# Antibody variants against a polymerase nucleotidyl transferase domain

The target is a polymerase nucleotidyl transferase domain-containing protein from Thermoprotei.

Target sequence: MAERIEYFNNWRKYAYEICASLKKVLQDVMVVVFGSVVSGNYVPSLSDIDILIVSDKVGGILWQAKMNLYILSELKSDITPFEFHYSNWKDYEEFYKEFFNPRVEIRC

Starting antibody Fv, with heavy (HC) and light (LC) chains each numbered sequentially: VH: QVQLVQSGAEVKKPGASVKVSCKAFGYTFTDYPMHWVRQAPGQGLEWVGWIHPLFGKARYAQKFQGRVTMTRDTSISTAYMELSRLRSDDTAVYYCARNNGQYLYGAMDYWGQGTMVTVSS VL: DIQMTQSPSSVSASVGDRVTIACQASQSISDDLNWYQQRPGKAPQLLIYKASTLQSGVPSRFSGSGSGTDFTLTINSLQPEDFATYYCQQSYKVPSTFGGGTKLEIK

Modelled complex:
């Protein structure tokens, strides 16, 4: 539980680290944090930190599962409160930006 | 085996509302957006809207904006379409159809059997 | 909204014929063009997605081509089960839109 609190207290730092790790393999990537952590209306023991990964290199379900494992290995943790979602740039502009507010866009 | 099973036929009077259900089997419901498409008797296919079941967010064709609501219940893998203030020209077969993959917009690879909605005075 | 114009609206053909159906978008939709077959009294079935990729289980006599605004569905050597109505649909932009359909009838 202390580990979850660390992630919630420092979610901006971890979002930048996730973005930097993803840039090594995707090059053109943005990370978007949204949901209760951004609004401040979260419970560390229950809430997730929602992360949208935006890139035109996003693949299907198997690719996303492998990417999730890559991110966790870069964070050096088996257990995190992060929930990962994936989108290309067109879908981000046409759908996610409309619905996911407040949000924090992280470019690395 | 992917399957979409819709609720039964409905007969409604003008001004009423109808809610059609679409239960999904054989795949992870929240991974695939769901389209709703209608077909008036002897006519072509018309897109009504679409819902992303993970987020519960929907987009509608402009002609239905303000009259249609798409929802879902992820605990029973079921999508819903409710159309209000029905008119006789809403008489159609209403289909749910699964988006082919996780992307927001794609082809419709599996279709429900259709629900006939008849609006008559 | 992206208008999808489908031609011809109907065609008569014989078993063994080759039939070509056209679909034109009012603006570029890249290759986000899909084809469906609908037999009388049945739900539509996906034939081709992304302009040219056959859906699993679809016979190889069906093929699709095109990109941008002009797309074609071709049926080589028509079979009795191919007499149906065919629709194109763009999946590039919301709202998704369908062509008006092409009814393929036995001659």
């Amino acid at each position: 539980m202390a580990e979850r609190i660390e992630y919630f207290n420092n979610w901006r730092k971890y979002a930048y680290e996730i973005c930097a790790s993803l840039k090594k393999v995707l090059q053109d990537v943005m990370v978007v944090v949204f949901g209760s952590v951004v609004s401040g209306n979260y419970v560390p023991s229950l809430s997730d930190i929602d992360i949208l990964i935006v890139s035109d290199k996003v693949g299907g379900i198997l690719w996303q599962a492998k990417m999730n494992l890559y991110i966790l290995s870069e964070l050096k943790s088996d257990i995190t409160p992060f929930e990962f979602h994936y989108s290309n740039w067109k879908d981000y502009e046409e759908f996610y930006k409309e619905f996911f507010n407040p949000r924090v866009e992280i470019r690395c | 085996q992917v399957q979409l099973v819709q609720s039964g036929a409905e007969v409604k009077k003008p001004g009423a509302s109808v809610k059609v259900s679409c239960k999904a089997f054989g795949y992870t419901f929240t991974d695939y957006p769901m389209h709703w498409v209608r077909q008036a008797p002897g006519q072509g296919l018309e897109w009504v809207g679409w819902i992303h079941p993970l987020f519960g967010k929907a987009r509608y064709a402009q002609k239905f904006q303000g009259r249609v609501t798409m929802t879902r219940d992820t605990s029973i893998s079921t999508a819903y379409m409710e159309l209000s203030r029905l008119r006789s020209d809403d008489t159609a077969v209403y289909y749910c159809a699964r988006n082919n993959g996780q992307y927001l917009y794609g082809a419709m690879d599996y279709w429900g059997q259709g629900t006939m909605v008849t609006v008559s005075s | 909204d992206i208008q999808m114009t489908q031609s011809p609206s109907s065609v008569s053909a014989s078993v063994g014929d080759r039939v070509t159906i056209a679909c034109q978008a009012s603006q570029s939709i890249s290759d986000d063009l899909n084809w469906y077959q609908q037999r009388p009294g049945k739900a539509p079935q996906l034939l081709i997605y992304k302009a040219s990729t056959l859906q699993s289980g679809v016979p190889s006599r069906f093929s699709g081509s095109g990109s941008g605004t002009d797309f074609t569905l071709t049926i080589n050597s028509l079979q009795p089960e191919d007499f149906a109505t065919y629709y194109c649909q763009q999946s590039y932009k919301v709202p998704s839109t369908f062509g008006g359909g092409t009814k393929l009838e036995i001659k």

All structures and binding outcomes described here are computed predictions, and none is an experimental measurement.

## The light chain near target Lys90

Q: What does HC G101D/LC Y92D do to the starting design?

A: The variant ranks lower, so the start remains the template, the best design so far. LC Tyr92 in CDR-L3 rests against target Lys90 and hydrogen-bonds to it through its backbone, while HC Gly101 in CDR-H3 has no stable contact. Aspartate might seem a good partner for lysine, but the variant cannot be placed reliably, so no such pairing can be established.

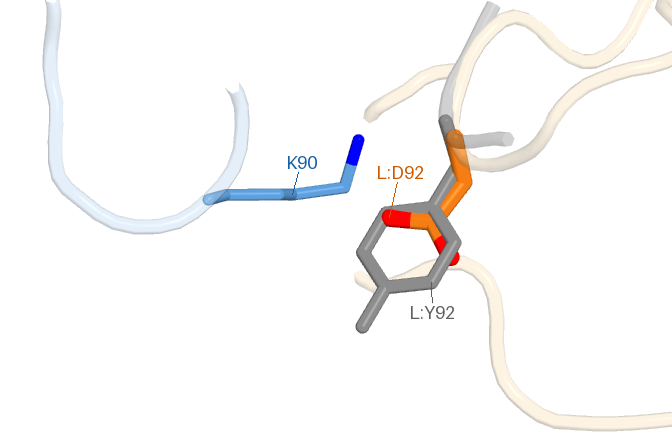
LC Y92D near target Lys90, with the variant overlaid on the earlier pose, the old side chain gray, the new one orange and the target blue. Here and below, any dashes link polar atoms that lie close in one sampled model; only those that persist from model to model count as bonds in the text.

Q: How does LC Y92W/K93E fare?

A: The predicted effect is negative. LC Lys93 only grazes target Lys90 and Glu94, so reversing its charge could attract one and repel the other. Tryptophan keeps LC position 92 aromatic but needs more room. The new binding geometry is uncertain, and neither substitution is kept.

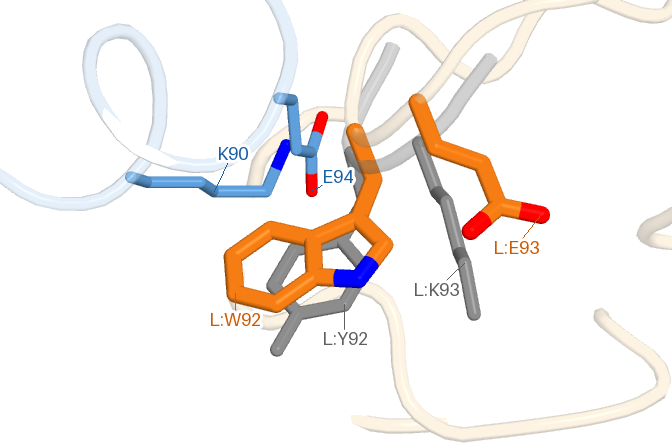
LC Y92W/K93E beside target Lys90 and Glu94.

## The heavy chain loops and the aromatic patch

Q: What follows from HC F55L/L104Q?

A: It ranks below the template. HC Phe55 in CDR-H2 nestles among target Phe34, His85, Tyr96 and Phe100. HC Leu104 in CDR-H3 lies against target Asp91 and Phe95, with a backbone hydrogen bond to Asp91. Losing a ring at one site and adding polarity at the other plausibly suits this aromatic surface less well, though no dependable pose shows it.

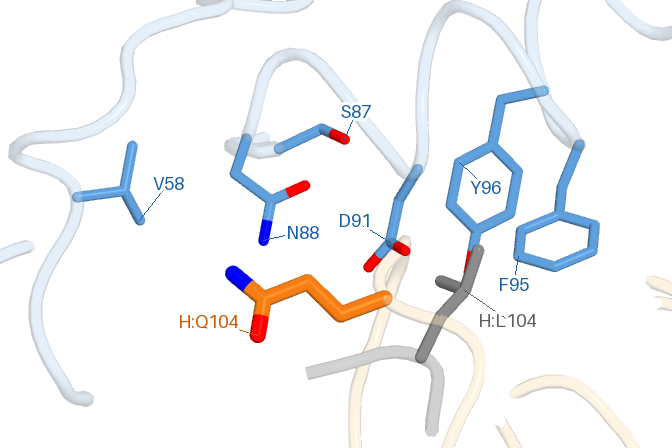
HC L104Q with nearby target residues, including Asp91, Phe95 and Tyr96.

Q: Where does HC D31F/A58D rank?

A: Lower than the template. Both original residues are peripheral: HC Asp31 in CDR-H1 brushes target Ile61, and HC Ala58 in CDR-H2 brushes target Phe99. Phenylalanine could suit the isoleucine, whereas aspartate is an unlikely partner for a nonpolar ring. Without a reliable placement, their effects stay unclear.

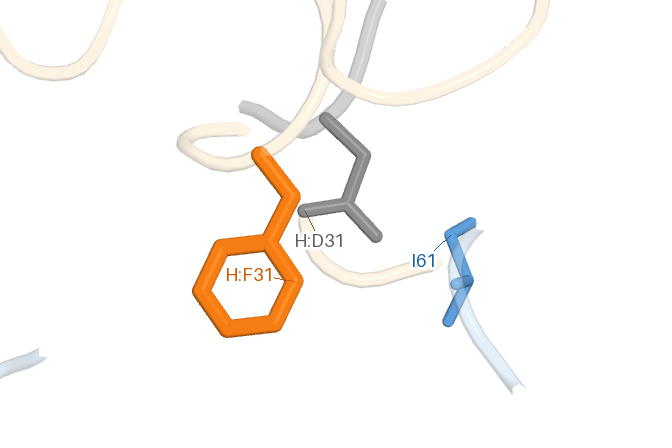
HC D31F next to target Ile61.

Q: What is the effect of HC H52W/Q102S?

A: It is predicted to be negative. HC His52 in CDR-H2 sits at the edge of target Phe95 and Tyr96, and HC Gln102 in CDR-H3 has no consistent partner. Tryptophan may be too bulky beside those rings, but the modelled complex is too uncertain to confirm this.

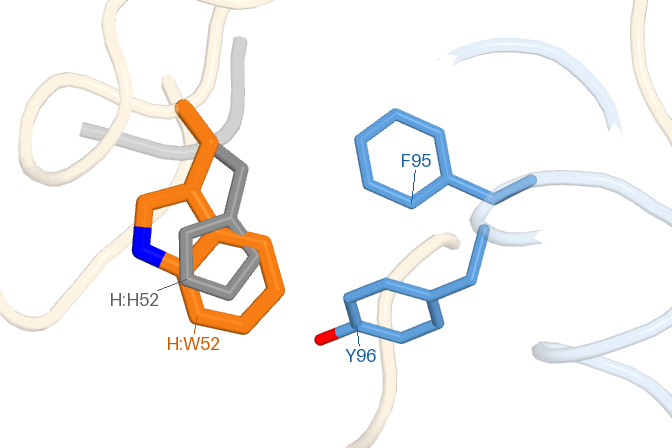
HC H52W beside target Phe95 and Tyr96.

Q: How does HC Y103L compare with the template?

A: It ranks higher and becomes the new template. Like the tyrosine, leucine at this CDR-H3 position makes only glancing contact with target Asn88 and Asp91, so local contacts do not explain the gain. Elsewhere, HC Arg59 in CDR-H2 now leans on target Phe95, suggesting that the smaller side chain lets the loops settle differently.

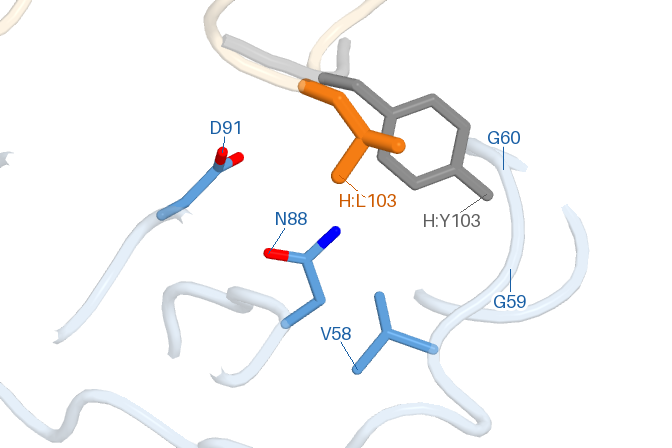
HC Y103L with target Val58, Gly59, Gly60, Asn88 and Asp91.

Q: What happens with HC L54T/A58L?

A: The variant ranks far lower. In the template, these CDR-H2 residues lightly touch target His85 and Phe99, respectively, and the variant has no trustworthy pose. Such faint contacts hardly account for the drop. A change in loop shape is one possibility.

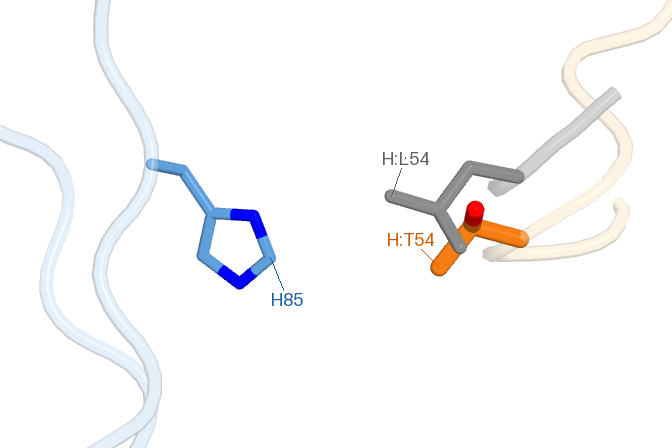
HC L54T near target His85.

Q: What does HC W50L/Q102T bring?

A: The predicted effect is strongly positive, and both substitutions join HC Y103L in the template. HC Trp50 in CDR-H2 presses on target Phe95, which leucine scarcely reaches. HC Gln102 by now contacts target Ile61 and hydrogen-bonds to Gln64, and threonine, with its methyl and hydroxyl groups, does the same.

The gains lie elsewhere: HC Asp31 meets target Ile61, HC His52 closes on target Phe95, and HC Leu103 reaches target Ser87, although LC Tyr92 loses its packing against target Lys90. Smaller side chains may allow the heavy chain to sit closer, but neither substitution can take the credit alone.

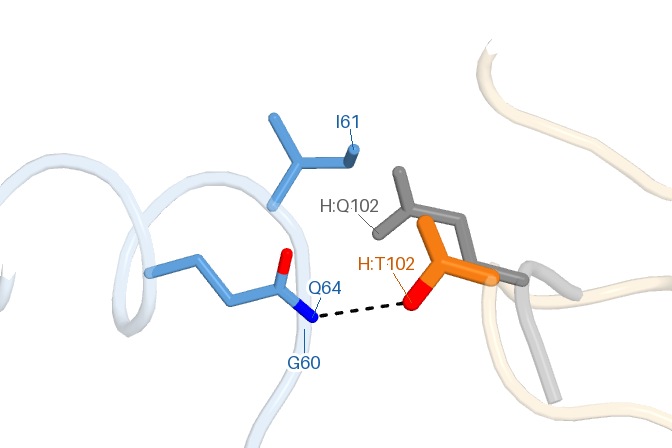
HC Q102T with target Gly60, Ile61 and Gln64.

Q: How does HC H52L/L54E turn out?

A: It ranks much lower. HC His52 lies against target Phe95 and Tyr96 and hydrogen-bonds to the latter, while leucine keeps only the nonpolar contact with Tyr96. HC Glu54 brings a negative charge close to target Asp50 and Glu83. Other contacts shift both ways: HC Leu103 gains a backbone hydrogen bond to target Tyr96, for example, while HC Phe55 loses that ring. Charge repulsion and the lost histidine interactions are both plausible costs.

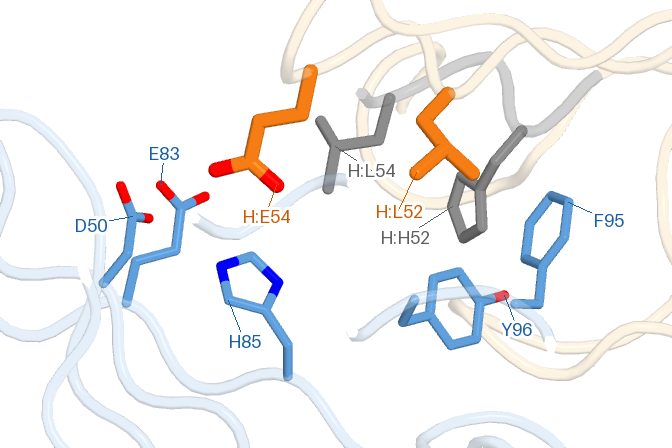
HC H52L/L54E with target Asp50, Glu83, His85, Phe95 and Tyr96.

## The helical face from target Lys90 to Phe99

Q: What comes of HC R59G/L103W?

A: A large negative effect is predicted. HC Arg59 forms a salt bridge with target Glu98, hydrogen-bonds to the backbone of Glu94 and lies along Phe95. Glycine retains just a trace of the Phe95 contact. HC Trp103 spreads over target His85, Ser87, Tyr96 and Phe100, with hydrogen bonds to His85 and, through its backbone, Ser87. Yet HC His52 and Lys57 lose target Phe95, and HC Phe55 loses target His85. The added contacts apparently cannot offset the disruption of CDR-H2.

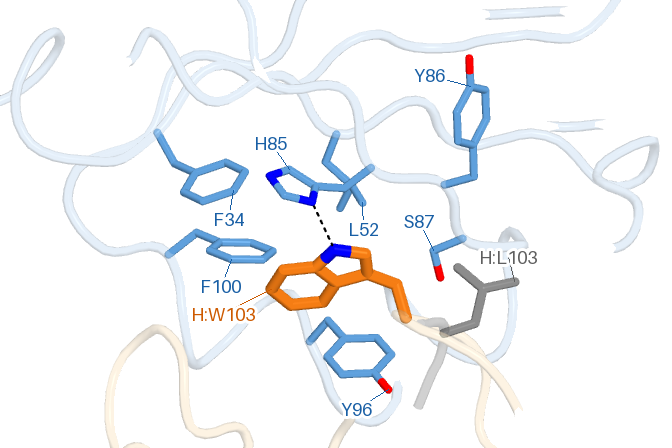
HC L103W among target residues including His85, Ser87, Tyr96 and Phe100, with the old binder overlaid on the new pose.

Q: Where does HC L50W/Y105V land?

A: Far below the template in rank. HC Leu50 skims target Phe95, and HC Tyr105 in CDR-H3 skims target Asp91, Glu94 and Phe95. Restoring tryptophan may undo the closer fit, or valine may support the loop poorly. No reliable complex emerges to separate these ideas.

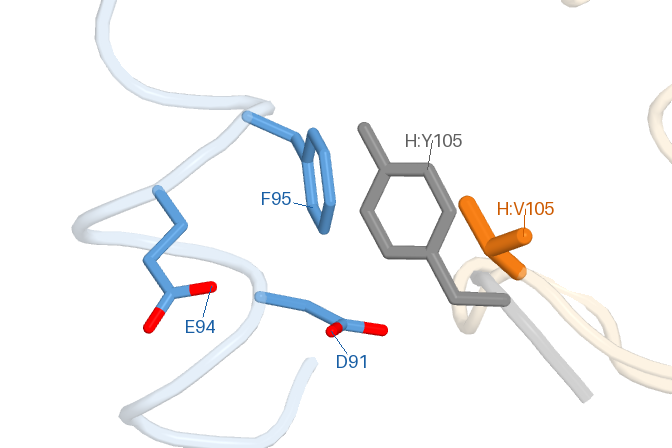
HC Y105V near target Asp91, Glu94 and Phe95.

Q: What does HC R59Y/LC Y92T do?

A: Its predicted effect is strongly negative. Tyrosine lacks the charge that pairs HC Arg59 with target Glu98. LC Tyr92 now holds target Lys90 only by a backbone hydrogen bond, which threonine could also supply. That makes the arginine the likelier loss, although the variant's placement is unresolved.

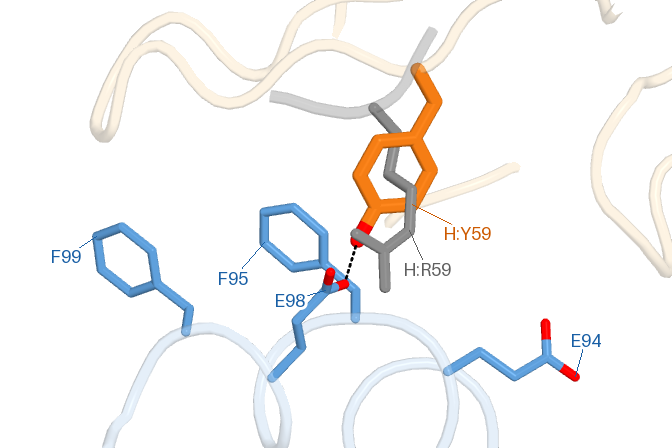
HC R59Y with target Glu94, Phe95, Glu98 and Phe99.

Q: How does HC A58V/Y105T rank?

A: Much lower. HC Val58, like alanine, only brushes target Phe95 and Phe99. HC Thr105 stays loosely near target Asp91 and grazes Lys90, but no longer reaches Glu94 or Phe95. Meanwhile HC His52 loses target Phe95 and HC Leu104 loses target Tyr96. Residues with little direct contact may therefore matter by positioning their neighbours.

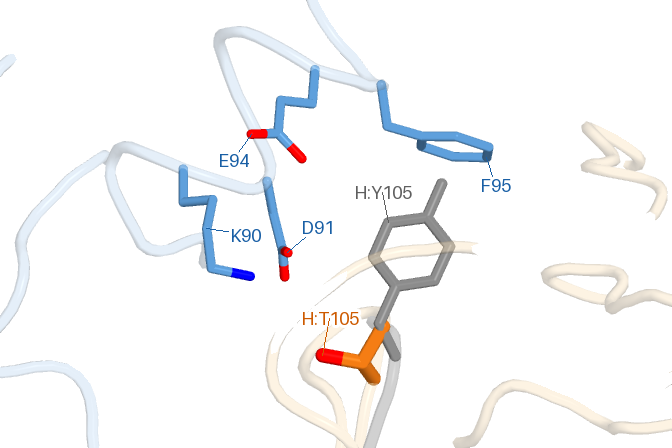
HC Y105T with target Lys90, Asp91, Glu94 and Phe95.

Q: What is the result of HC L104K?

A: This single substitution ranks far lower. In the template, HC Leu104 fits against target Asp91, Phe95 and Tyr96, and its backbone hydrogen-bonds to Asp91. Lysine could in principle pair with the aspartate, but burying a charge beside the rings is probably costly. The variant finds no convincing pose.

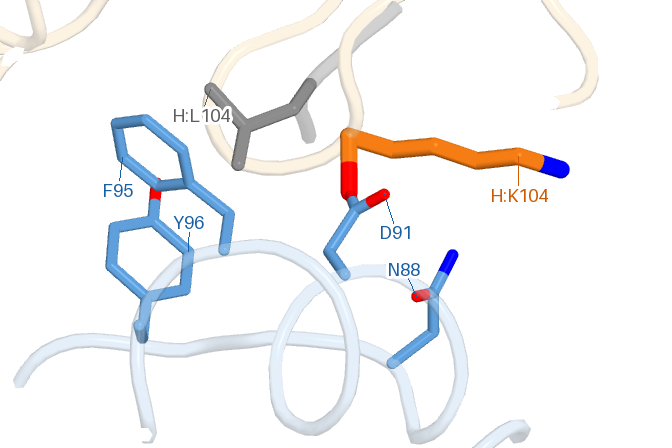
HC L104K with target Asn88, Asp91, Phe95 and Tyr96.

Q: And what of HC R59H?

A: The predicted effect is negative. Histidine still rests on target Phe95, but the salt bridge to Glu98 and the hydrogen bond to the Glu94 backbone are gone. Because this is the only substitution, it is the clearest sign that arginine's reach and charge matter here.

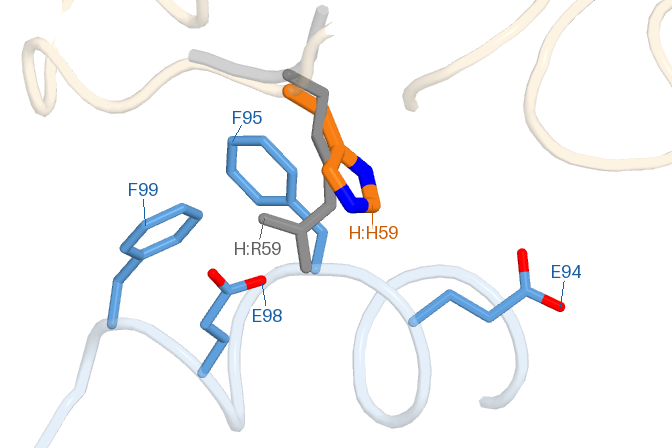
HC R59H beside target Glu94, Phe95, Glu98 and Phe99.

Q: How does HC L50Y/K57A compare?

A: It ranks far below the template. HC Tyr50 makes fuller contact with target Phe95, and HC Ala57 keeps the lysine's contacts with target Phe95 and Phe99. HC Tyr105 even gains a hydrogen bond to target Glu94, but HC His52 loses target Phe95. These changes explain the size of the drop poorly. A ring at HC position 50 may displace the histidine, or the lysine's charge may be missed on this acidic helix.

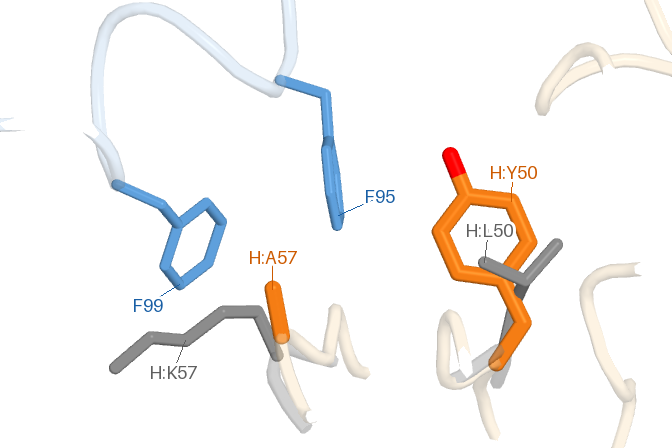
HC L50Y/K57A against target Phe95 and Phe99.

Q: What happens with LC Y92T/S96R?

A: The variant ranks higher, and both substitutions enter the template. LC Thr92 preserves the backbone hydrogen bond to target Lys90, while LC position 96, also in CDR-L3, has no lasting target contact as serine or arginine. HC Tyr105 now lies against target Lys90 and hydrogen-bonds to Glu94, though HC Leu104 loses target Tyr96. The benefit seems indirect, perhaps through repositioning of CDR-H3, and cannot be assigned to either substitution.

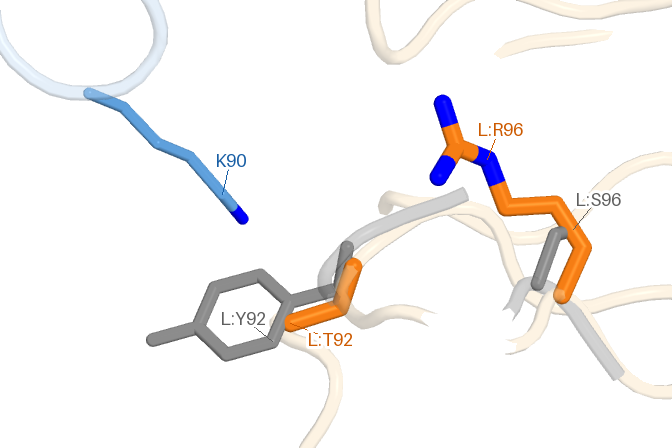
LC Y92T/S96R with target Lys90.

Q: What effect does HC H52M/R59Y have?

A: A strongly negative one is predicted, and the template stays. Methionine cannot reproduce the ring of HC His52 against target Phe95 and is a poor hydrogen-bond partner for Tyr96. Tyrosine at HC position 59 again removes the charge facing target Glu98. Either loss could matter, but the new contacts cannot be modelled with confidence.

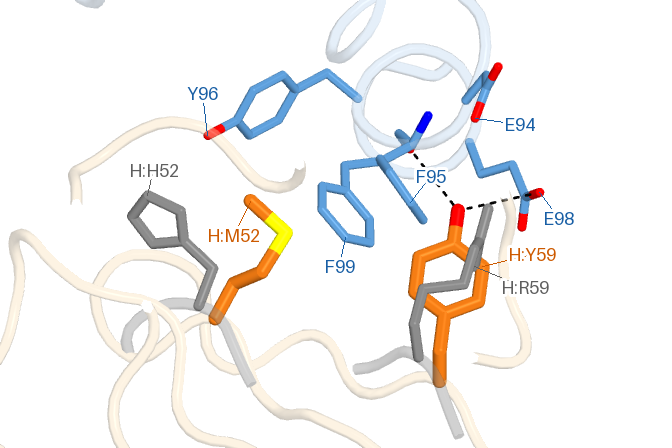
HC H52M/R59Y with target Glu94, Phe95, Tyr96, Glu98 and Phe99.

## The whole interface

The best design carries HC W50L/Q102T/Y103L and LC Y92T/S96R. It ranks far higher than the start, and its interface is predicted with confidence.

Final sequence: VH: QVQLVQSGAEVKKPGASVKVSCKAFGYTFTDYPMHWVRQAPGQGLEWVGLIHPLFGKARYAQKFQGRVTMTRDTSISTAYMELSRLRSDDTAVYYCARNNGTLLYGAMDYWGQGTMVTVSS VL: DIQMTQSPSSVSASVGDRVTIACQASQSISDDLNWYQQRPGKAPQLLIYKASTLQSGVPSRFSGSGSGTDFTLTINSLQPEDFATYYCQQSTKVPRTFGGGTKLEIK

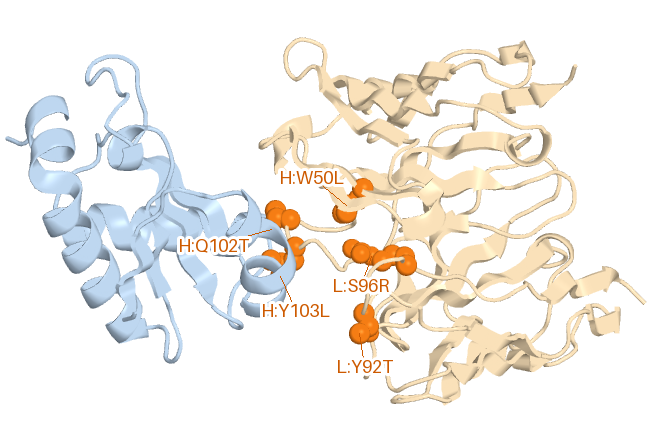
The final complex, with the target pale blue, the binder pale orange and the side chains that differ from the start as orange spheres.

The predictions favor a binder that covers the target's aromatic patch and meets the acidic residues beside it. In CDR-H2, that means an aromatic HC Phe55 among target Phe34, His85, Tyr96 and Phe100, a compact HC His52 hydrogen-bonding to target Tyr96, and HC Lys57 along target Phe95 and Phe99. Single substitutions give the firmest support to a long, positive HC Arg59 reaching target Glu98, a nonpolar HC Leu104 against target Phe95, and leucine over tyrosine at HC position 103.

Paired substitutions suggest, less firmly, leucine rather than a ring at HC position 50, a small polar HC Thr102 by target Ile61 and Gln64, and a retained HC Tyr105 between target Lys90 and Glu94. LC position 92 holds target Lys90 through its backbone, and threonine serves there alongside LC Arg96.

The predictions disfavor replacing HC Arg59 or putting lysine at HC position 104, and probably also an acid at HC position 54 or extra bulk around HC His52. Added contacts elsewhere are not expected to pay off if they pull CDR-H2 away from target Phe95.